# Editing a minibinder against flagellar protein FliT

The target is the flagellar protein FliT from Savagea.

Target sequence: MIRAEMKEWHTLTENMIRLLEIVEEEKRDLVIEQVELSLAKREELQSCIQQPFTEEEIEFGKKLILADQQLNKKLNVYMSAIKKDLSNTQVKKDTMHNYMNPYDKVARDGTYYDTKQ

Starting binder sequence: MPSRLEIFMLFVEVIRKIEEQLDAGDEISSEEINLLISLIDEFQRIVEEIDEEDSDDYERAIELAPIVSPFRVKFIRLLVRVIRRLRRR

Predicted structure:
Amino acid sequence: MIRAEMKEWHTLTENMIRLLEIVEEEKRDLVIEQVELSLAKREELQSCIQQPFTEEEIEFGKKLILADQQLNKKLNVYMSAIKKDLSNTQVKKDTMHNYMNPYDKVARDGTYYDTKQ
Amino acid sequence: MPSRLEIFMLFVEVIRKIEEQLDAGDEISSEEINLLISLIDEFQRIVEEIDEEDSDDYERAIELAPIVSPFRVKFIRLLVRVIRRLRRR
């Protein structure tokens, strides 16, 4: 006999793994919100998942661990893609600033050094 | 070396500070962005070390689950918010 709370914990985890395969930028807020809600629900279930465990529950617990590890890998991949997007955004902003104001160093008070204290 | 708990408490404080700046409409400096990325990289390294531990320790893994996954999502959300601030125009 495996507790319903352990089965739901596993289902929530598998559903989050599938959500994190959605790569469209316009869906990020929805994906993040649904993953957060699922993690909050997993946390509520945690208080019901305590010793003693049956032999079947111990074996099923190995599936919970593997699913959670897969979730963390998917979260890591998702996060890495967004880190790359942030780096690209910084480069574009710096490039536009330099193009739009190439004389910024020279134009301030007619001095090249910051001699004002 | 600081414990894993002390490192997680540092993550919470940095996340909270940057969230406060974003809520206030303050600019996020390049140094703060680089700090956030460095903390995420350190967090990823710590989690990789945990993943290499014996997966048969199911009870320990269940105790850590409410900590690790929510931190990843907090970092993801924060990164998305910073990108939007930088693109706002």

All structures and binding outcomes here are computed predictions, not laboratory measurements.

Trial 1. Q: What happens with V73F, in the binder's third helix?
A: It underperforms the starting design in silico by a wide margin and is dropped. Binder V73 rests against target E36 and L39. The phenylalanine keeps both and also reaches target I32 and V35, while binder S69 loses its contact with L39. The ring may be too bulky for this spot: touching more of the target need not mean fitting it better.

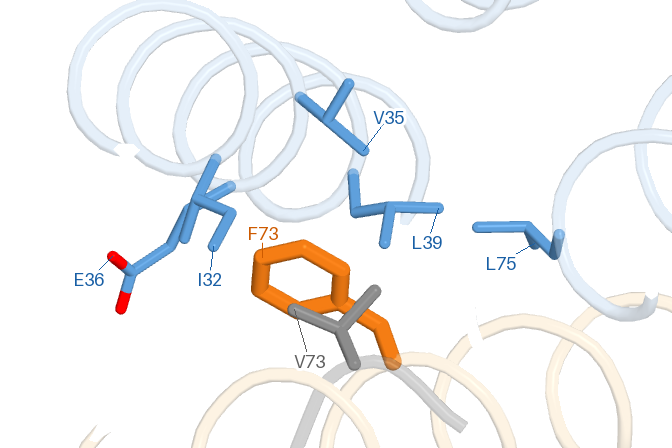
V73F beside target I32, V35, E36 and L39, with the old side chain gray, the new one orange and target residues blue. Here and below, any dashes link polar atoms that lie close in one sampled model; the text follows the consensus of the predictions, so the two can differ.

Trial 2. Q: How do P66G and L79M, both in the third helix, fare together?
A: The pair outperforms the starting design in silico, giving a new incumbent. Binder L79 lies against target I82 and K83, and the longer, more flexible methionine extends that contact to target M79 and L86. Glycine only grazes target Q46, where the proline sat, and binder I62 now packs there. Fuller hydrophobic packing or the removal of a proline from a helix could each be responsible.

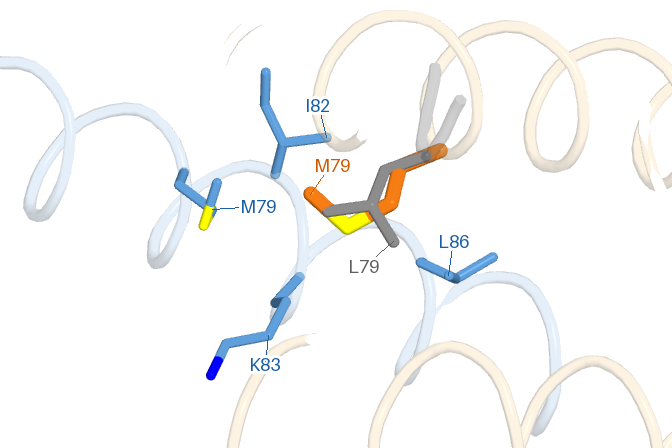
L79M among target M79, I82, K83 and L86.

Trial 3. Q: What comes of I83V with R84I, late in the third helix?
A: The combination is predicted to be severely damaging, so the incumbent stays. Valine retains the contacts of binder I83 with target D85 and L86. Replacing binder R84, however, removes a salt bridge to target D29, and the isoleucine finds no lasting partner. The lost charge pair is a plausible cause, though the smaller side chain at 83 may contribute.

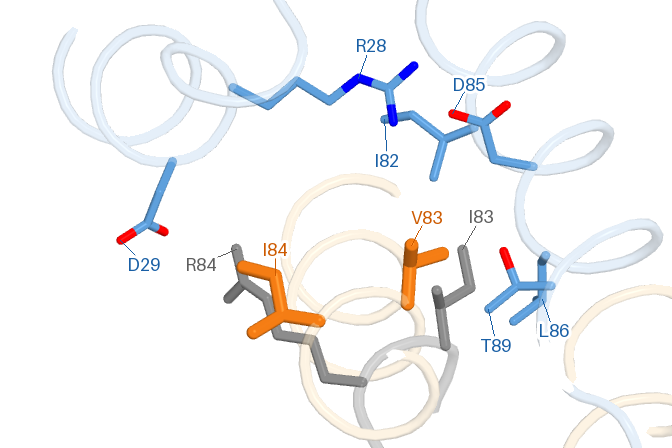
I83V and R84I near target D29, D85 and L86.

Trial 4. Q: How does the design respond to I40V in the second helix and R77V in the third?
A: The edits are predicted to be tolerated but bring no gain, and neither is kept. Binder position 40 still meets target K83. Binder R77 gives up its salt bridge to target E36 and most of its contact with target I32. That bridge appears dispensable here, so a modelled charge pair is not always an important one.

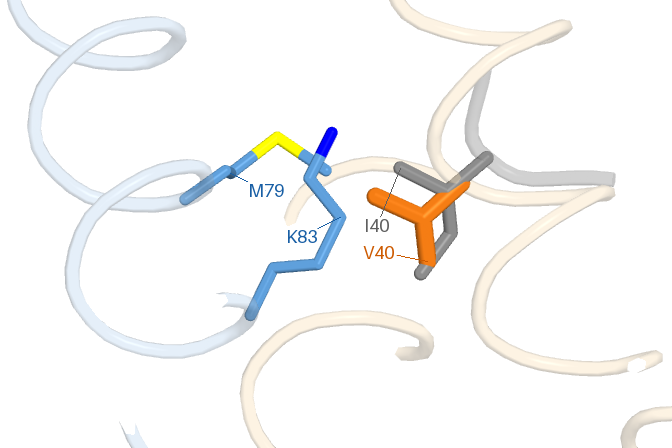
I40V next to target M79 and K83.

Trial 5. Q: What is the effect of the third-helix edits E59D and M79I?
A: This design falls far behind the incumbent in silico. Aspartate settles against target F53, which binder E59 only brushed. Isoleucine at binder 79 holds on to target I82 and L86 but no longer reaches target M79 or K83, and binder Q44 loses its hydrogen bond to K83. A shorter, branched side chain may cover this patch poorly, although the trial does not separate the edits.

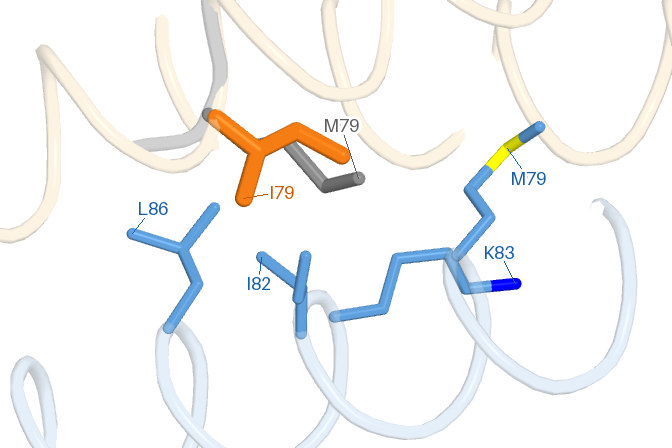
Binder M79I facing target M79, I82, K83 and L86.

Trial 6. Q: Where do L36A and I40L, both in the second helix, leave the design?
A: It underperforms in silico and is set aside. Alanine loses the faint contact between binder L36 and target L86, while position 40 switches from target K83 to target M79. Binder I33, Q44 and M79 also lose contacts with target Q90, K83 and L86, respectively. Together these changes suggest that the binder sits less well along this stretch of target helix.

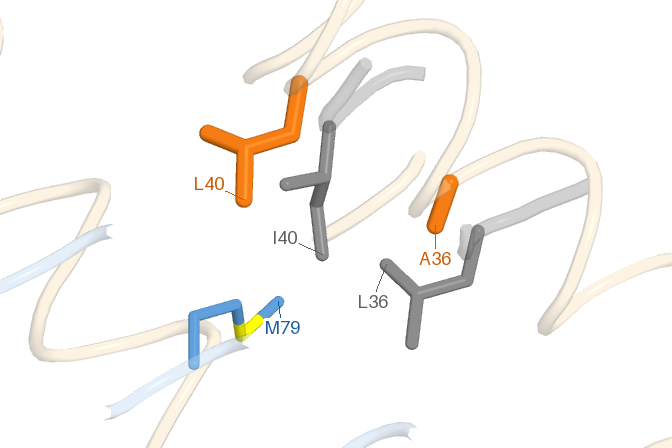
I40L and L36A with target M79, the old binder laid onto the new pose.

Trial 7. Q: What follows from I40K in the second helix plus F75Y in the third?
A: The pair is predicted to be highly damaging and is discarded. Where binder I40 leaned on target K83, lysine adds packing with target M79 and S80 and hydrogen bonds to N76 and S80. Tyrosine meets target M79 as phenylalanine did. Meanwhile, binder Q44 loses its bond to target K83, and binder R87 its salt bridge to target D85. Burying polar groups beside a methionine may cost more than the new bonds repay.

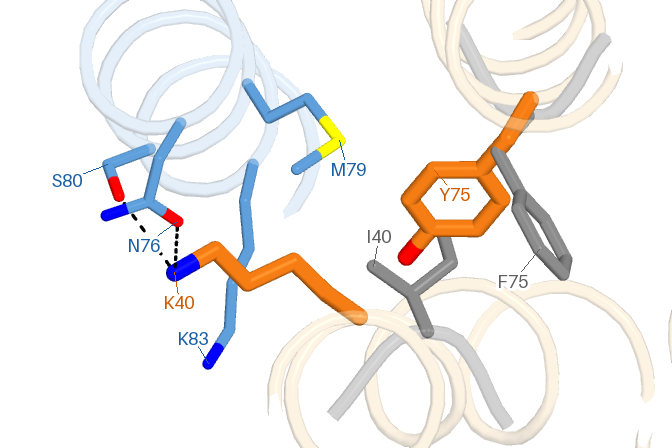
I40K and F75Y around target N76, M79, S80 and K83.

Trial 8. Q: What does E59A, early in the third helix, do alone?
A: It comes out level with the incumbent in silico and is not adopted. Binder E59 skims target Q50, Q51 and F53, whereas alanine skims only F53. Binder A61 also parts from target I65. The glutamate seems to contribute little in this design.

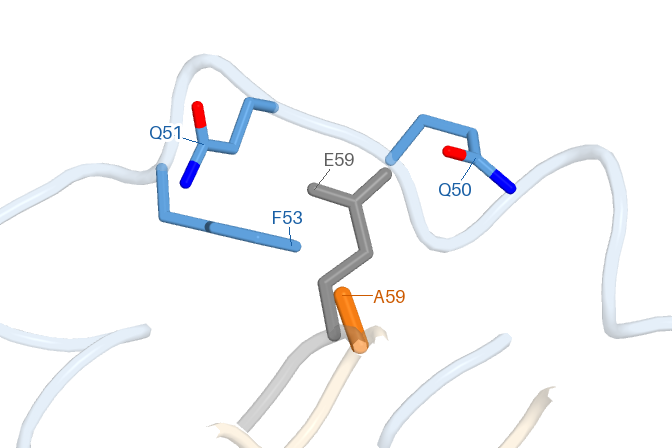
E59A near target Q50, Q51 and F53.

Trial 9. Q: And Y58L, one position earlier?
A: This edit is predicted to be advantageous and joins the incumbent. Binder Y58 lies against target F53, G61 and I65, and leucine keeps these while adding L64. Binder E59 gains a hydrogen bond to the backbone of target Q51, though binder A61 leaves target I65. A compact aliphatic side chain probably suits this hydrophobic patch better than a ring bearing a hydroxyl.

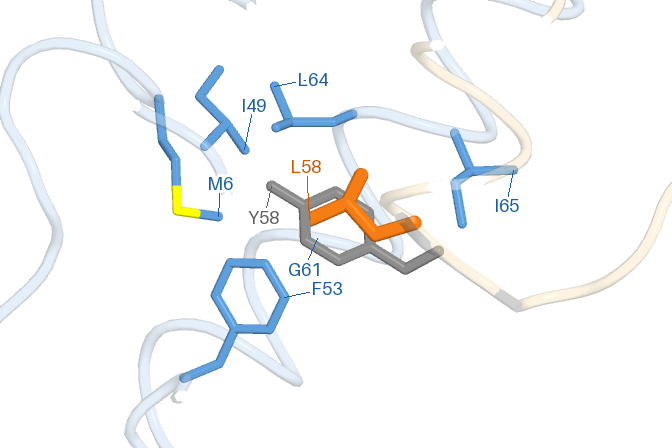
Y58L among target I49, F53, G61, L64 and I65.

Trial 10. Q: How do E59R and M79N, far apart on the third helix, compare with the incumbent?
A: They underperform it in silico and are not retained. Arginine loses the contacts of binder E59 with target Q50, Q51 and F53, including the backbone hydrogen bond. Asparagine makes only glancing contact with target M79, I82 and L86, which the methionine covered along with K83. A short polar side chain looks ill suited to that largely nonpolar surface, but either edit could account for the decline.

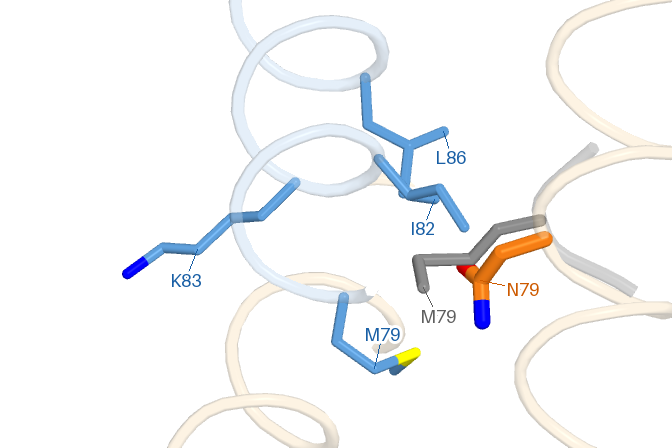
Binder M79N opposite target M79, I82, K83 and L86.

Trial 11. Q: What about F75L in the third helix, with R89K at the binder's tail?
A: The prediction is essentially unchanged, and the incumbent stands. Leucine takes over the contact of binder F75 with target M79, which suggests that an aromatic ring is not essential there. Binder R89 hardly reaches target K93 and lysine has no stable contact, so little is lost at the tail.

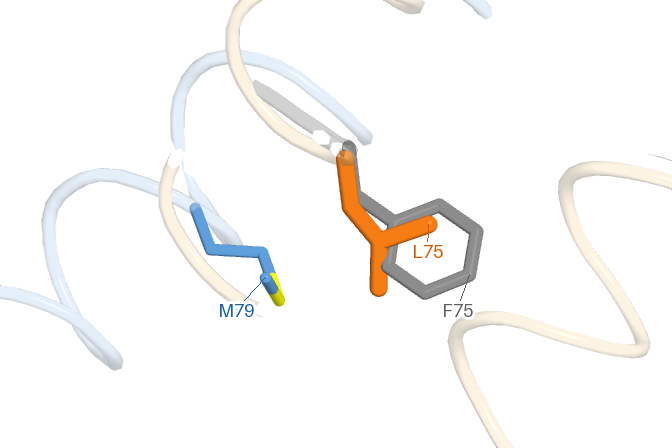
F75L beside target M79.

Trial 12. Q: What results when I40V in the second helix is paired with E59D in the third?
A: Both are predicted to be tolerated together, though neither is carried forward. Valine keeps target K83 and adds target M79. Aspartate stays against target F53 but lets go of Q50 and Q51, so the backbone hydrogen bond there seems optional. By inference, M79I is the likelier source of the damage in trial 5, although the surrounding design differs.

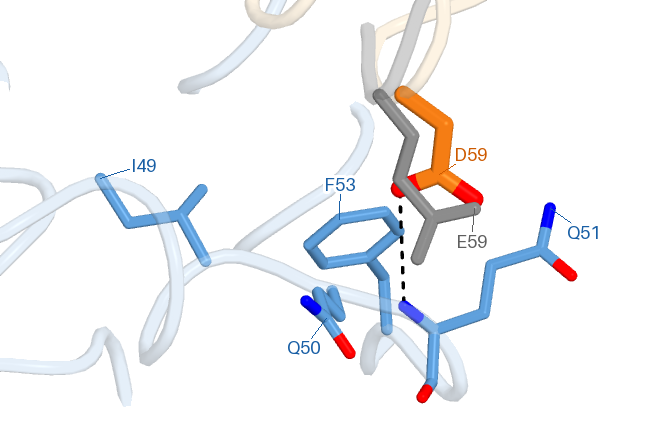
E59D near target I49, Q50, Q51 and F53.

Trial 13. Q: How does I76Y, in the middle of the third helix, turn out?
A: It greatly underperforms the incumbent in silico and is rejected. Binder I76 nestles among target I32, Y78 and M79, and tyrosine trades M79 for I82. In the binder's second helix, I40, F43 and Q44 lose contacts with target K83, M79 and S80, respectively. A long side chain with a polar tip probably fits this hydrophobic site badly and disturbs the packing around it.

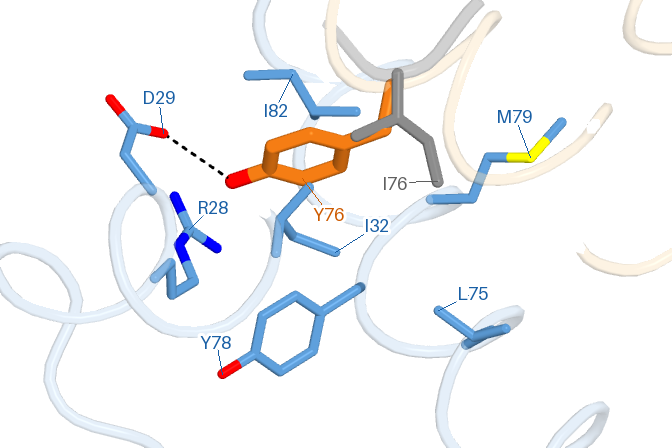
I76Y amid target I32, Y78, M79 and I82.

Trial 14. Q: What does Q44I do in the second helix?
A: It roughly matches the incumbent in silico, so glutamine stays. Binder Q44 forms hydrogen bonds with target N76, S80 and K83. The isoleucine side chain cannot, and rests on target M79 instead, while binder R72 picks up a bond to target N76 and binder D41 packs against target K83. The new contacts may offset the lost ones.

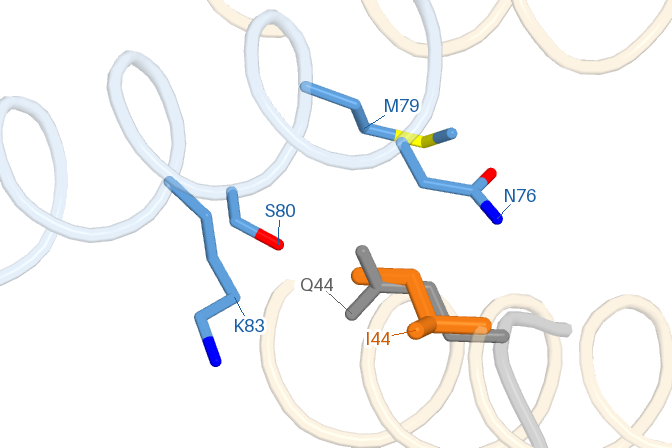
Q44I alongside target N76, M79, S80 and K83.

Trial 15. Q: What is the outcome of V82L, late in the third helix?
A: It is predicted to be neutral and is left out. Both side chains touch target L86, and binder V80 gains a contact with target I32. The larger leucine reaches no new partner itself, which may be why it makes so little difference.

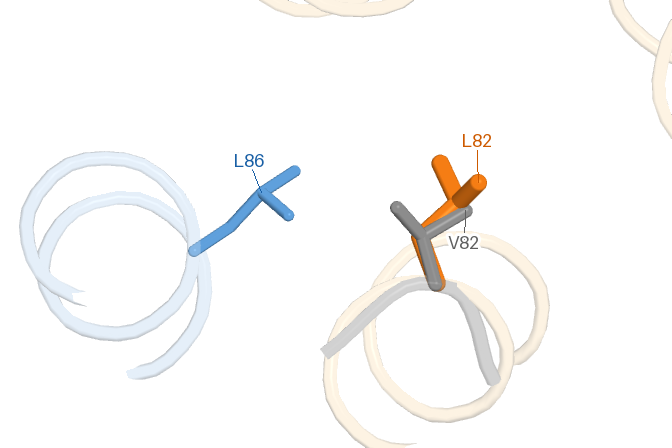
V82L next to target L86.

Trial 16. Q: How do R72F in the third helix and R89Q at the tail perform?
A: Together they outperform the incumbent in silico, and both are kept. Binder R72 lies against target L75, whereas phenylalanine spans target N72, L75 and M79. Glutamine forms a hydrogen bond with target K93, replacing an arginine of like charge to that lysine. Binder V47 and D51 gain contacts with target N72 and Q69, though D51 also nears the similarly negative target D68. Better nonpolar packing, a more compatible tail, or both could explain the gain.

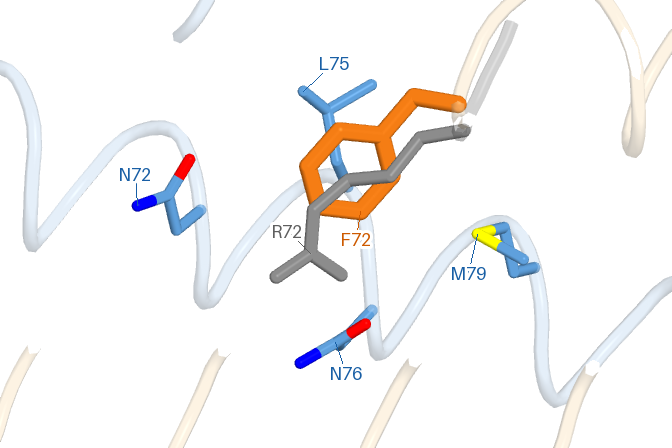
R72F against target N72, L75, N76 and M79.

Trial 17. Q: What happens with E48S in the second helix and I76K in the third?
A: The pair is predicted to be very damaging, leaving the incumbent in place. Serine loses only the marginal contact of binder E48 with target N76. Lysine keeps target I32 and Y78 but exchanges M79 for I82, just as tyrosine did, and binder S30 and Q44 lose hydrogen bonds to target Q90 and K83. The parallel with trial 13 points to position 76, where a charge now enters a hydrophobic site, though E48S is not tested alone.

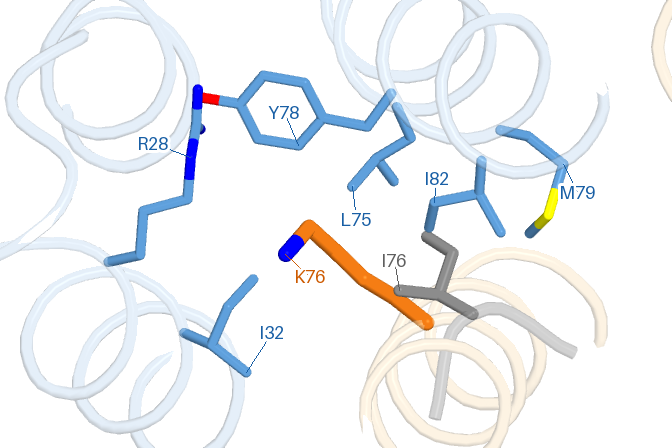
I76K amid target I32, Y78, M79 and I82.

The best design overall comes from trial 16. It carries Y58L, P66G, R72F, L79M and R89Q, far outperforms the starting design in silico, and has a confidently predicted interface.

Final binder sequence: MPSRLEIFMLFVEVIRKIEEQLDAGDEISSEEINLLISLIDEFQRIVEEIDEEDSDDLERAIELAGIVSPFFVKFIRLMVRVIRRLRRQ

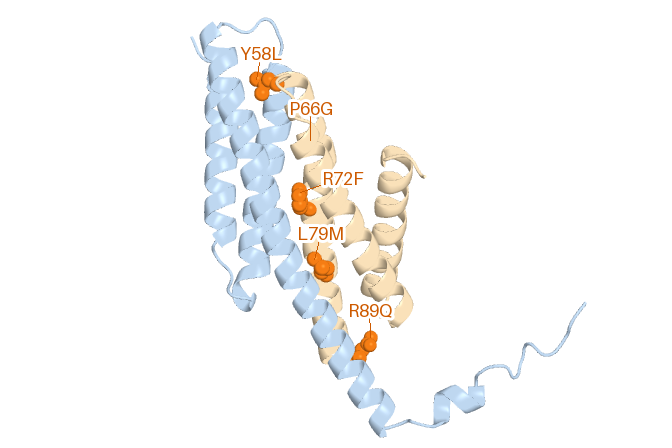
The whole final complex, with the target pale blue, the binder pale orange and side chains that differ from the start as orange spheres.

The predictions favor well-fitted hydrophobic side chains along the binder's third helix. Leucine at 58 suits the patch around target F53, L64 and I65, and isoleucine at 76 suits the site formed by target I32, Y78 and M79. A small valine is preferred to phenylalanine at 73. Methionine at 79 and phenylalanine at 72 cover the target helix from N72 to L86, although their gains are shared with G66 and Q89, respectively.

Among polar contacts, the predictions favor keeping binder R84 opposite target D29, with I83 beside it. Binder positions 44, 59 and 77 can give up their polar bonds with little predicted effect, and 40, 75 and 82 accept valine, leucine and leucine, respectively. The changes to avoid are a bulky ring at 73 and a long polar or charged side chain at 76. On the weaker evidence of paired edits, the predictions also disfavor isoleucine or asparagine at 79 and lysine or leucine at 40.